Editing an antibody Fv against a PRC-barrel protein

The starting design was an antibody Fv that sat across the strands of a PRC-barrel domain-containing protein from a Thermoplasmata archaeon, with CDR-L1 reaching the target's C-terminal helix. All structures and outcomes here were computed, not measured, with each effect judged from a predicted interface.

Target: MPAFKMEDLRNKPVFDNNGVHVGEIILTQQDKKTKLVRIAQLQIDPNLKIKYPNINRSVISLDLNIVSVDPTTKKVSLVKTVEELSSFWK

Starting design: VH: QVQLQQSGPELVKPGVSVKISCKASGYTFTDYEIYWVKQRPGQGLEWIGWIIPDNGKTKYNEKFKGKATLTADTSSSTASMQLSSLTSEDSAVYFCARQLDEDDTYWGQGTSVTVSS VL: DIVLTQSPASLAVSLGQRATISCRASESVSFLTLIGLNWYQQKPGQPPKLLIYRGSKLASGIPARFSGSGSRTDFTLTINPVEADDVATYYCQQFFSVPYTFGSGTKLEIK

A model of the two together, with the target as the first chain:
Amino acid sequence: MPAFKMEDLRNKPVFDNNGVHVGEIILTQQDKKTKLVRIAQLQIDPNLKIKYPNINRSVISLDLNIVSVDPTTKKVSLVKTVEELSSFWK
Amino acid sequence: QVQLQQSGPELVKPGVSVKISCKASGYTFTDYEIYWVKQRPGQGLEWIGWIIPDNGKTKYNEKFKGKATLTADTSSSTASMQLSSLTSEDSAVYFCARQLDEDDTYWGQGTSVTVSS
Amino acid sequence: DIVLTQSPASLAVSLGQRATISCRASESVSFLTLIGLNWYQQKPGQPPKLLIYRGSKLASGIPARFSGSGSRTDFTLTINPVEADDVATYYCQQFFSVPYTFGSGTKLEIK
């Protein structure tokens, strides 16, 4: 399981693998011992639904295995494109 | 030991408001959000919303927007829910909880609200 | 809203036997490896108690005779063997998508 701290993800904008803005992380929960994030929920950008009308959900839980954080810029990205992910957000 | 202590039962008339408190102890209050859940007899459980005490940010179930208002006071480690314009449909037990989806969930004991004329 | 439909609504099981409770979601509550489906036990006058989280993970202090399985839209809680202390109402609950929702409940009794 990837290791993120709250400050890595909390309130961050999220981009797909092509740099497309996907949304914002609105909820993070951490393990009380390790202080590592266990749950992050994404508020999906409403504009994404215009291009991908299959997307019906507004807030969903992220699989942290597809999340990366750039160590220099702190940019939060998904290792997949919206096209690859849109059927999971139906 | 983590504990969420809720305020006592409320017997109220229709049309008034009530405020239910949920005092947290045994952990760092600002590290976890507080969830509120309604349970009516025979109706099961309904999520009302959550609040993040660290910054006051909230998320509501649309069914409860305008009915419930969530607040948190970090100085007293207390989360509160105000229910406005009460009707008989608001008669229920209301729970606060720390987390809903982890093995270290903690629930308050519940607060009974009875709305009667 | 994701509707969680439980079956059966009530169940009577002999001590030592297996109880199986189903939960069907109107939309997927899974995303890749993530499963946002939990199971709660509730006894009268008590708050709900978490049994299973993320589809199949056993919560701390819960006996191994409780187990969960399933993905996407179809989930099962299994109690094997059933003991007298298991008389309660069981709820599935999704924490995958807002609004979070609970199943209709299944009441377990000993016959």
């Amino acid at each position: 399981m990837p290791a993120f701290k709250m400050e890595d993800l909390r309130n961050k904008p999220v981009f797909d693998n092509n740099g497309v803005h996907v949304g914002e992380i609105i909820l993070t929960q951490q393990d009380k011992k390790t202080k590592l994030v266990r749950i992050a929920q994404l508020q999906i950008d409403p504009n994404l639904k215009i291009k991908y009308p299959n997307i019906n959900r507004s807030v969903i839980s992220l699989d942290l295995n597809i999340v990366s954080v750039d160590p220099t810029t702190k940019k939060v990205s998904l290792v997949k494109t919206v096209e690859e992910l849109s059927s999971f957000w139906k | 030991q983590v504990q969420l202590q809720q305020s006592g039962p409320e017997l109220v008339k229709p049309g008034v408001s009530v405020k239910i408190s949920c005092k947290a102890s045994g952990y760092t209050f600002t590290d976890y959000e507080i969830y509120w859940v309604k349970q009516r007899p025979g109706q099961g459980l309904e999520w009302i919303g959550w609040i993040i005490p660290d910054n006051g940010k909230t998320k509501y179930n649309e069914k409860f927007k305008g009915k419930a208002t969530l607040t948190a006071d970090t100085s007293s480690s207390t989360a509160s829910m105000q229910l406005s314009s009460l009707t008989s449909e608001d008669s229920a037990v209301y729970f606060c909880a720390r987390q809903l989806d982890e093995d270290d969930t903690y629930w308050g004991q519940g607060t009974s609200v009875t709305v009667s004329s | 809203d994701i509707v969680l439909t439980q079956s059966p609504a009530s169940l009577a099981v002999s001590l030592g036997q297996r109880a199986t409770i189903s939960c069907r979601a109107s939309e997927s509550v899974s995303f890749l490896t993530l499963i946002g489906l939990n199971w709660y036990q509730q006894k009268p006058g008590q708050p709900p108690k978490l049994l299973i989280y993320r589809g199949s993970k056993l919560a701390s202090g819960i006996p191994a005779r409780f187990s969960g399985s399933g993905s996407r839209t179809d989930f099962t809680l299994t109690i094997n063997p059933v003991e007298a202390d298991d008389v309660a109402t069981y709820y599935c609950q999704q924490f995958f998508s807002v609004p979070y929702t609970f199943g209709s409940g299944t009441k377990l009794e000993i016959k």

Numbering is sequential along each chain; H: and L: mark heavy- and light-chain residues, and target residues have no prefix. H:Trp50 and H:Ile52 covered Leu27, CDR-L3 paired backbone to backbone with Val59 and Ser61, and L:Phe31 lay in a hydrophobic patch around Phe88.

1. The first candidate combined H:Tyr32Glu and L:Phe95Leu. The tyrosine had grazed Gln30 and Lys32, while the phenylalanine rested on Ile39 and hydrogen-bonded through its backbone to Gln41 and Ser61. It ranked worse than the start. No reliable pose emerged, so contacts could not explain the loss.

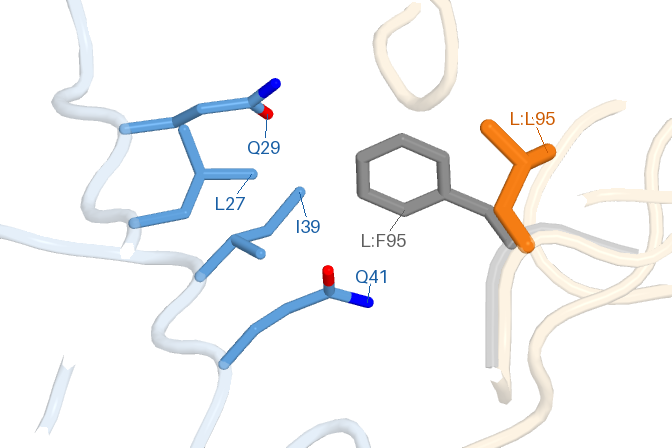
L:Phe95Leu beside Leu27, Gln29, Ile39 and Gln41, with the old side chain gray, the new one orange and target residues blue. Dashes in these pictures mark polar contacts in a single prediction; the text goes by what most predictions agree on, which may be fewer bonds.

2. L:Phe31Met replaced the ring lying against Ile60, Leu62, Ile66, Leu85, Phe88 and Trp89. The modelled interaction got stronger, and this became the current lead. Methionine kept Phe88 and Trp89 and reached Asp63. Its footprint was smaller, so perhaps the flexible chain fitted the patch more comfortably.

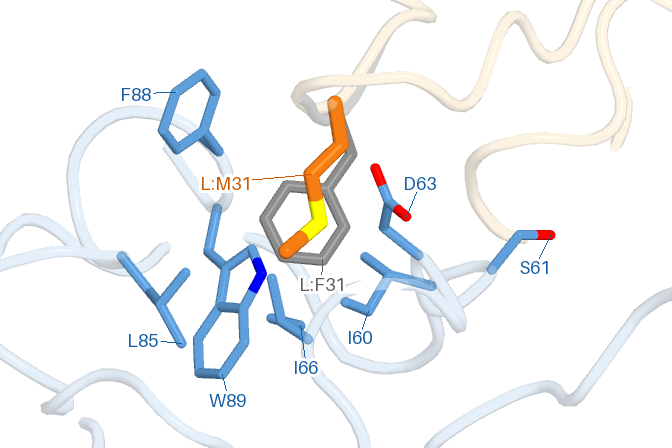
L:Phe31Met among Asp63, Ile66, Leu85, Phe88 and Trp89.

3. L:Met31Phe came with L:Thr33Ser. Methionine had touched Asp63, Phe88 and Trp89, and threonine had hydrogen-bonded to Asp63 and Asn65. The pair ranked worse than the current lead. Serine kept those bonds and the ring regained broad contact, but the L:Leu34 backbone lost its bond to Asp63. Given candidate 2, the returning ring was a plausible cause, though serine may have contributed.

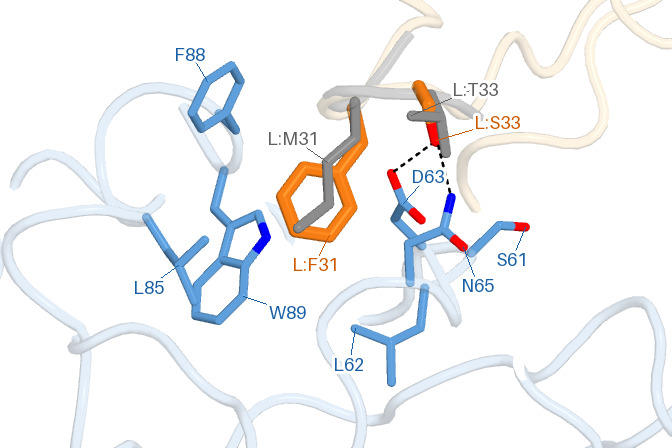
L:Met31Phe and L:Thr33Ser with Asp63, Asn65, Phe88 and Trp89.

4. H:Glu33Ala removed a side chain that lay against Leu27 and Gln29 and hydrogen-bonded to the latter. The ranking was essentially unchanged, and the edit was not kept. Alanine only brushed Leu27, suggesting that the glutamate's contacts brought little net benefit.

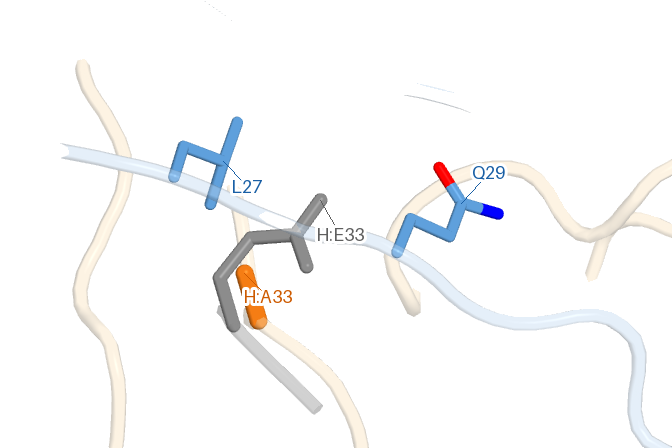
H:Glu33Ala beside Leu27 and Gln29.

5. L:Thr33Gly took away the hydroxyl that bonded to Asp63 and Asn65. The modelled interaction weakened. Glycine retained only the backbone bond to Asp63, and L:Leu34 lost its own. New polar contacts elsewhere apparently could not offset the missing side chain or a looser loop.

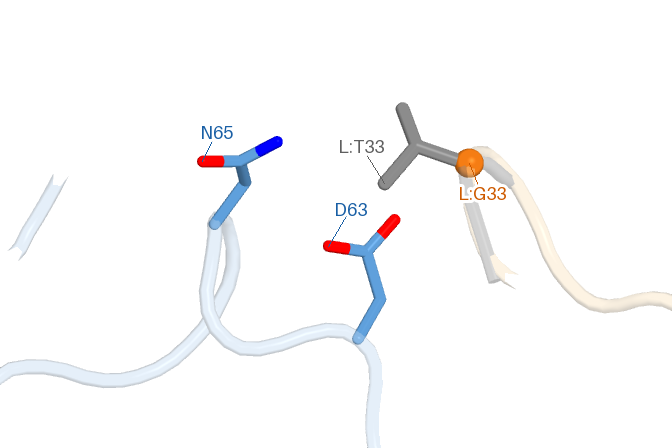
L:Thr33Gly beside Asp63 and Asn65.

6. L:Leu32Phe was paired with L:Arg54Lys. Leucine had touched Lys80 and Phe88; arginine had bonded to the Arg38 backbone while sitting near that residue's positive charge. This candidate ranked better, and both edits joined the current lead. Phenylalanine extended the contact to Ile66 and Leu85, lysine made no lasting contact, and H:Asp104 gained a salt bridge to Arg38. Fuller hydrophobic packing, relief of repulsion, or both could account for the gain.

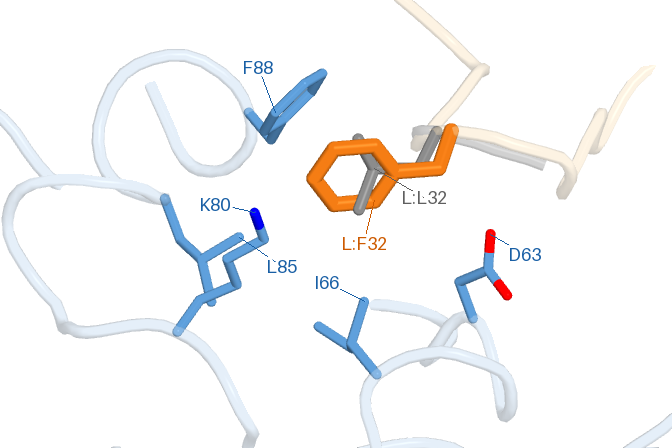
L:Leu32Phe among Ile66, Lys80, Leu85 and Phe88.

7. Next came H:Asp104Phe with L:Phe96Arg. The aspartate had paired with Arg38, and L:Phe96 had lain against Arg57 and Ser61. The modelled interaction became far weaker. The salt bridge vanished, and the new arginine, although it kept the backbone pairing with Ser61, sat close to Arg57. Either the lost attraction or the added repulsion could have been responsible.

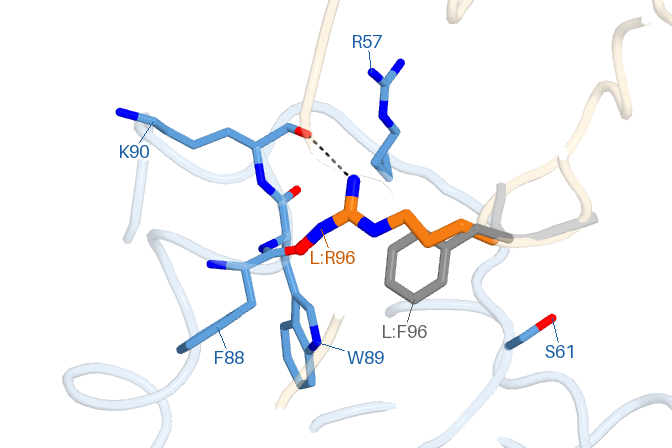
L:Phe96Arg near Arg57, Ser61 and Phe88.

8. H:Asp104Glu and L:Ser30Thr altered the partner of Arg38 and a serine that skimmed Phe88. The candidate ranked far worse. Threonine skimmed Phe88 just as before, but glutamate found no stable partner. This hinted that side-chain length mattered as well as charge, although the edits were not separated.

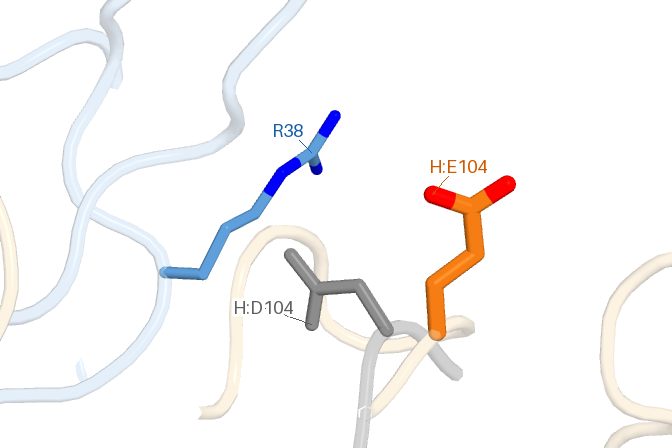
H:Asp104Glu near Arg38.

9. H:Lys57Arg accompanied H:Leu100Gly. Lysine had hydrogen-bonded to Asn11, whereas leucine had no consistent target contact. Together they ranked worse. Arginine formed a salt bridge with Glu24 and touched Ile26, and glycine grazed Gln29. Hydrogen bonds from H:Gln99 to Gln29 and from L:Ser28 to Arg57 disappeared, possibly outweighing those gains.

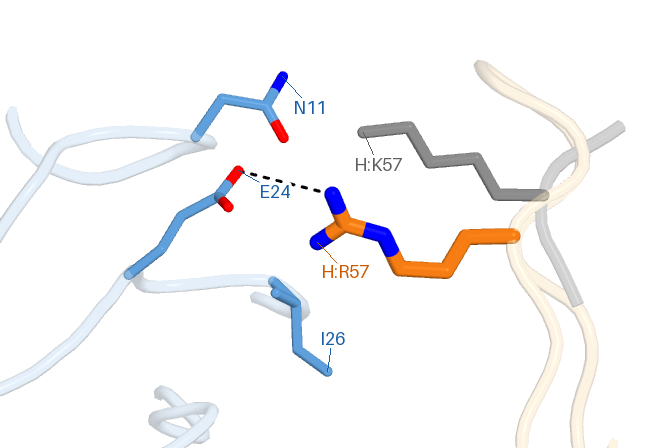
H:Lys57Arg with Asn11, Glu24 and Ile26.

10. H:Leu100Gly was then made alone, removing the same largely unengaged leucine. The modelled interaction got much weaker. Glycine again grazed Gln29, while the H:Asp104 salt bridge and the CDR-H2 bonds to Asn11 and Gln43 were lost. In this background leucine may have supported the shape of CDR-H3, and H:Lys57Arg seemed to have cushioned its removal in candidate 9.

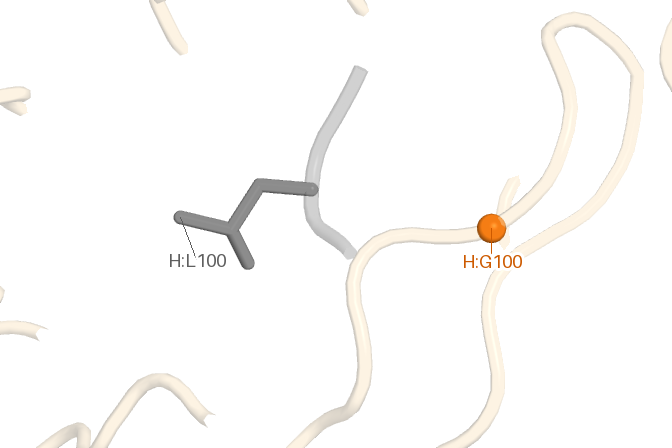
H:Leu100Gly, with the old binder laid onto the new pose and no target residue near enough to draw.

11. L:Met31Arg and L:Leu34Arg replaced a methionine touching Asp63 and Phe88 and a leucine lying along Ser61, Leu62 and Asp63. The result ranked far worse and could not be placed with confidence. Bulky cations probably suited this partly hydrophobic surface poorly, but there were no contacts to check that against.

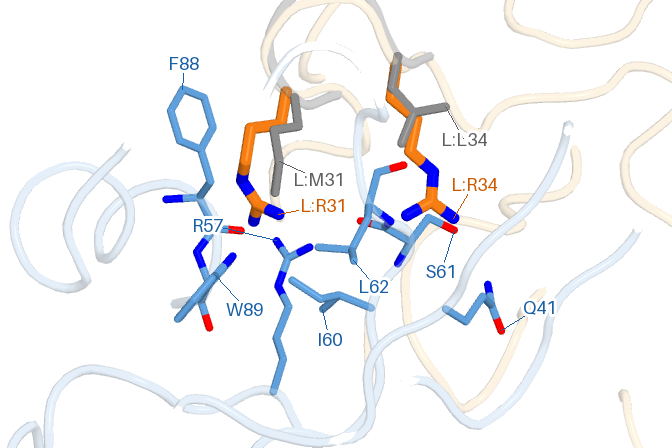
L:Met31Arg and L:Leu34Arg laid onto the earlier pose, near Ser61, Leu62, Phe88 and Trp89.

12. H:Glu33Ala and H:Leu100Gly were made together. Glutamate had touched Leu27 and bonded to Gln29; leucine still lacked a regular partner. The modelled interaction strengthened, and both edits entered the current lead. The pose shifted: alanine settled on Leu27, glycine paired backbone to backbone with Gln30, H:Tyr32 bonded to Gln30, and H:Asp31 reached Met6 and Arg10, although H:Asp54 lost its salt bridge to Arg10. Neither edit had helped alone, so both side chains may have had to shrink before CDR-H3 could meet the strand.

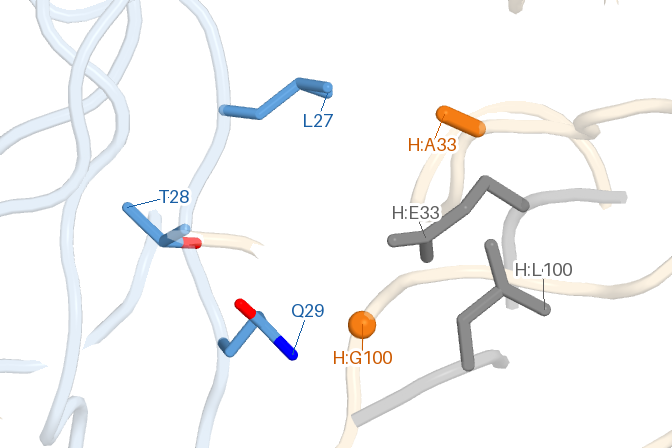
H:Glu33Ala and H:Leu100Gly beside Leu27, Thr28 and Gln29.

13. L:Thr33Val put a methyl in place of the hydroxyl on a residue that now bonded only to Asn65. It ranked about level with the current lead and was not carried forward. Valine nestled against Asp63 and Asn65, so in this pose packing seemed able to replace the hydrogen bond.

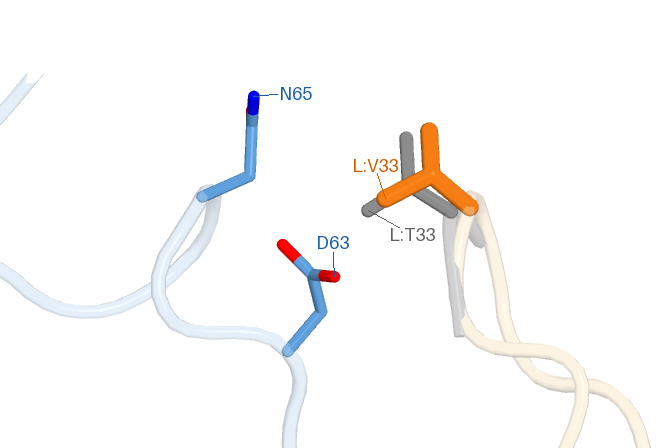
L:Thr33Val beside Asp63 and Asn65.

14. H:Asp31Ser and L:Glu27Thr removed an acid from each chain. The aspartate had touched Met6 and bonded through its backbone to Arg10; the glutamate had formed a salt bridge with Arg57. The candidate ranked far worse, with no dependable pose. Lost attraction to Arg57 was one possible cause, but neither edit was isolated.

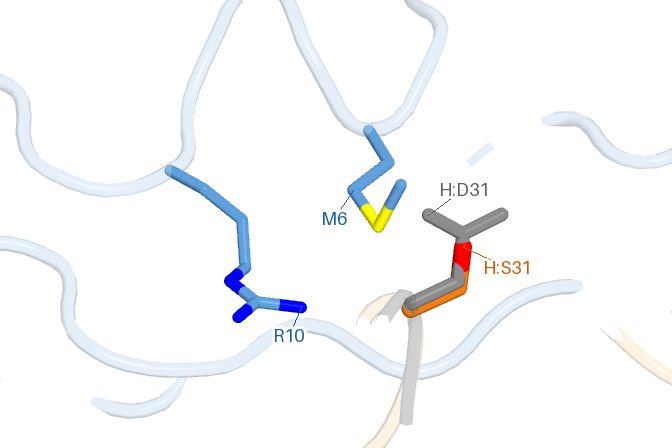
H:Asp31Ser laid onto the earlier pose, near Met6 and Arg10.

15. L:Phe32Gln exchanged the ring lying on Ile66, Lys80, Leu85 and Phe88 for an amide. The modelled interaction weakened sharply. Glutamine merely brushed Ile66 and Lys80, and neighbouring L:Met31 lost contact with Leu85. This single edit argued that the patch needed hydrophobic cover from this position.

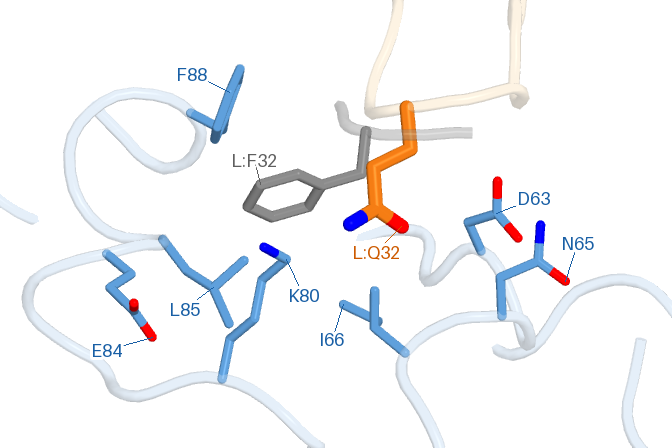
L:Phe32Gln among Ile66, Lys80, Leu85 and Phe88.

16. H:Ile52Val shortened a side chain resting on Leu27. The ranking hardly moved, and the current lead kept isoleucine. Valine still reached Leu27, so the extra carbon appeared dispensable.

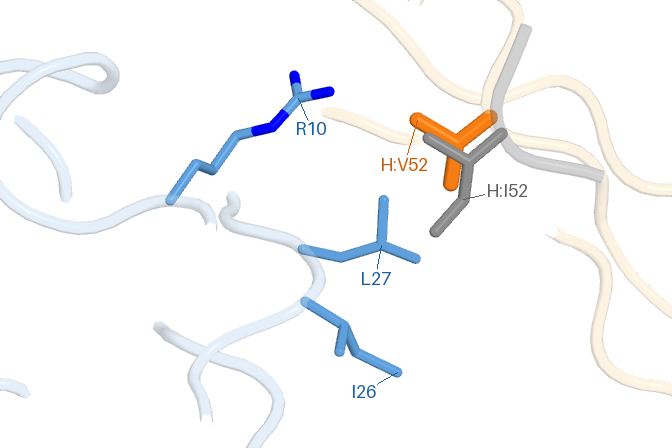
H:Ile52Val near Arg10, Ile26 and Leu27.

The best design overall was candidate 12, carrying H:Glu33Ala, H:Leu100Gly, L:Phe31Met, L:Leu32Phe and L:Arg54Lys. It ranked far better than the start, and its interface was predicted with confidence.

Final design: VH: QVQLQQSGPELVKPGVSVKISCKASGYTFTDYAIYWVKQRPGQGLEWIGWIIPDNGKTKYNEKFKGKATLTADTSSSTASMQLSSLTSEDSAVYFCARQGDEDDTYWGQGTSVTVSS VL: DIVLTQSPASLAVSLGQRATISCRASESVSMFTLIGLNWYQQKPGQPPKLLIYKGSKLASGIPARFSGSGSRTDFTLTINPVEADDVATYYCQQFFSVPYTFGSGTKLEIK

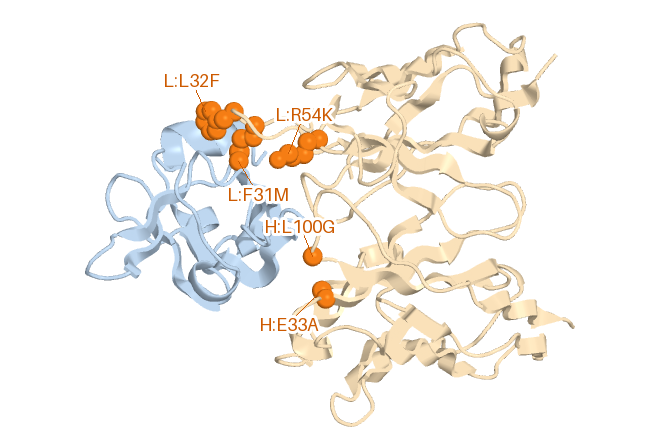
The final complex, with the target pale blue, the binder pale orange and side chains that differ from the start as orange spheres.

On the light chain, the predictions favored hydrophobic cover for Ile66, Leu85, Phe88 and Trp89, supplied by flexible L:Met31 and aromatic L:Phe32. Beside Asn65, L:Thr33 or a similarly sized valine served. CDR-L3 held its backbone pairing with Val59 and Ser61, with L:Phe95 on Ile39 and acidic L:Glu27 facing Arg57 nearby.

On the heavy chain, they favored nonpolar contact with Leu27, from H:Trp50 and either H:Ile52 or valine. Small H:Ala33 and H:Gly100 were favored as a pair, in a pose that brought CDR-H3 against Gln30 and switched the H:Asp104 salt bridge from Arg38 to Lys32.

The predictions disfavored polar glutamine in place of L:Phe32, glycine in place of L:Thr33, and H:Gly100 while H:Glu33 remained. With less certainty, because the edits came in pairs, they also argued against arginines by the hydrophobic patch or Arg57, and against replacing H:Asp104 or L:Glu27, the acids that met the target's basic residues.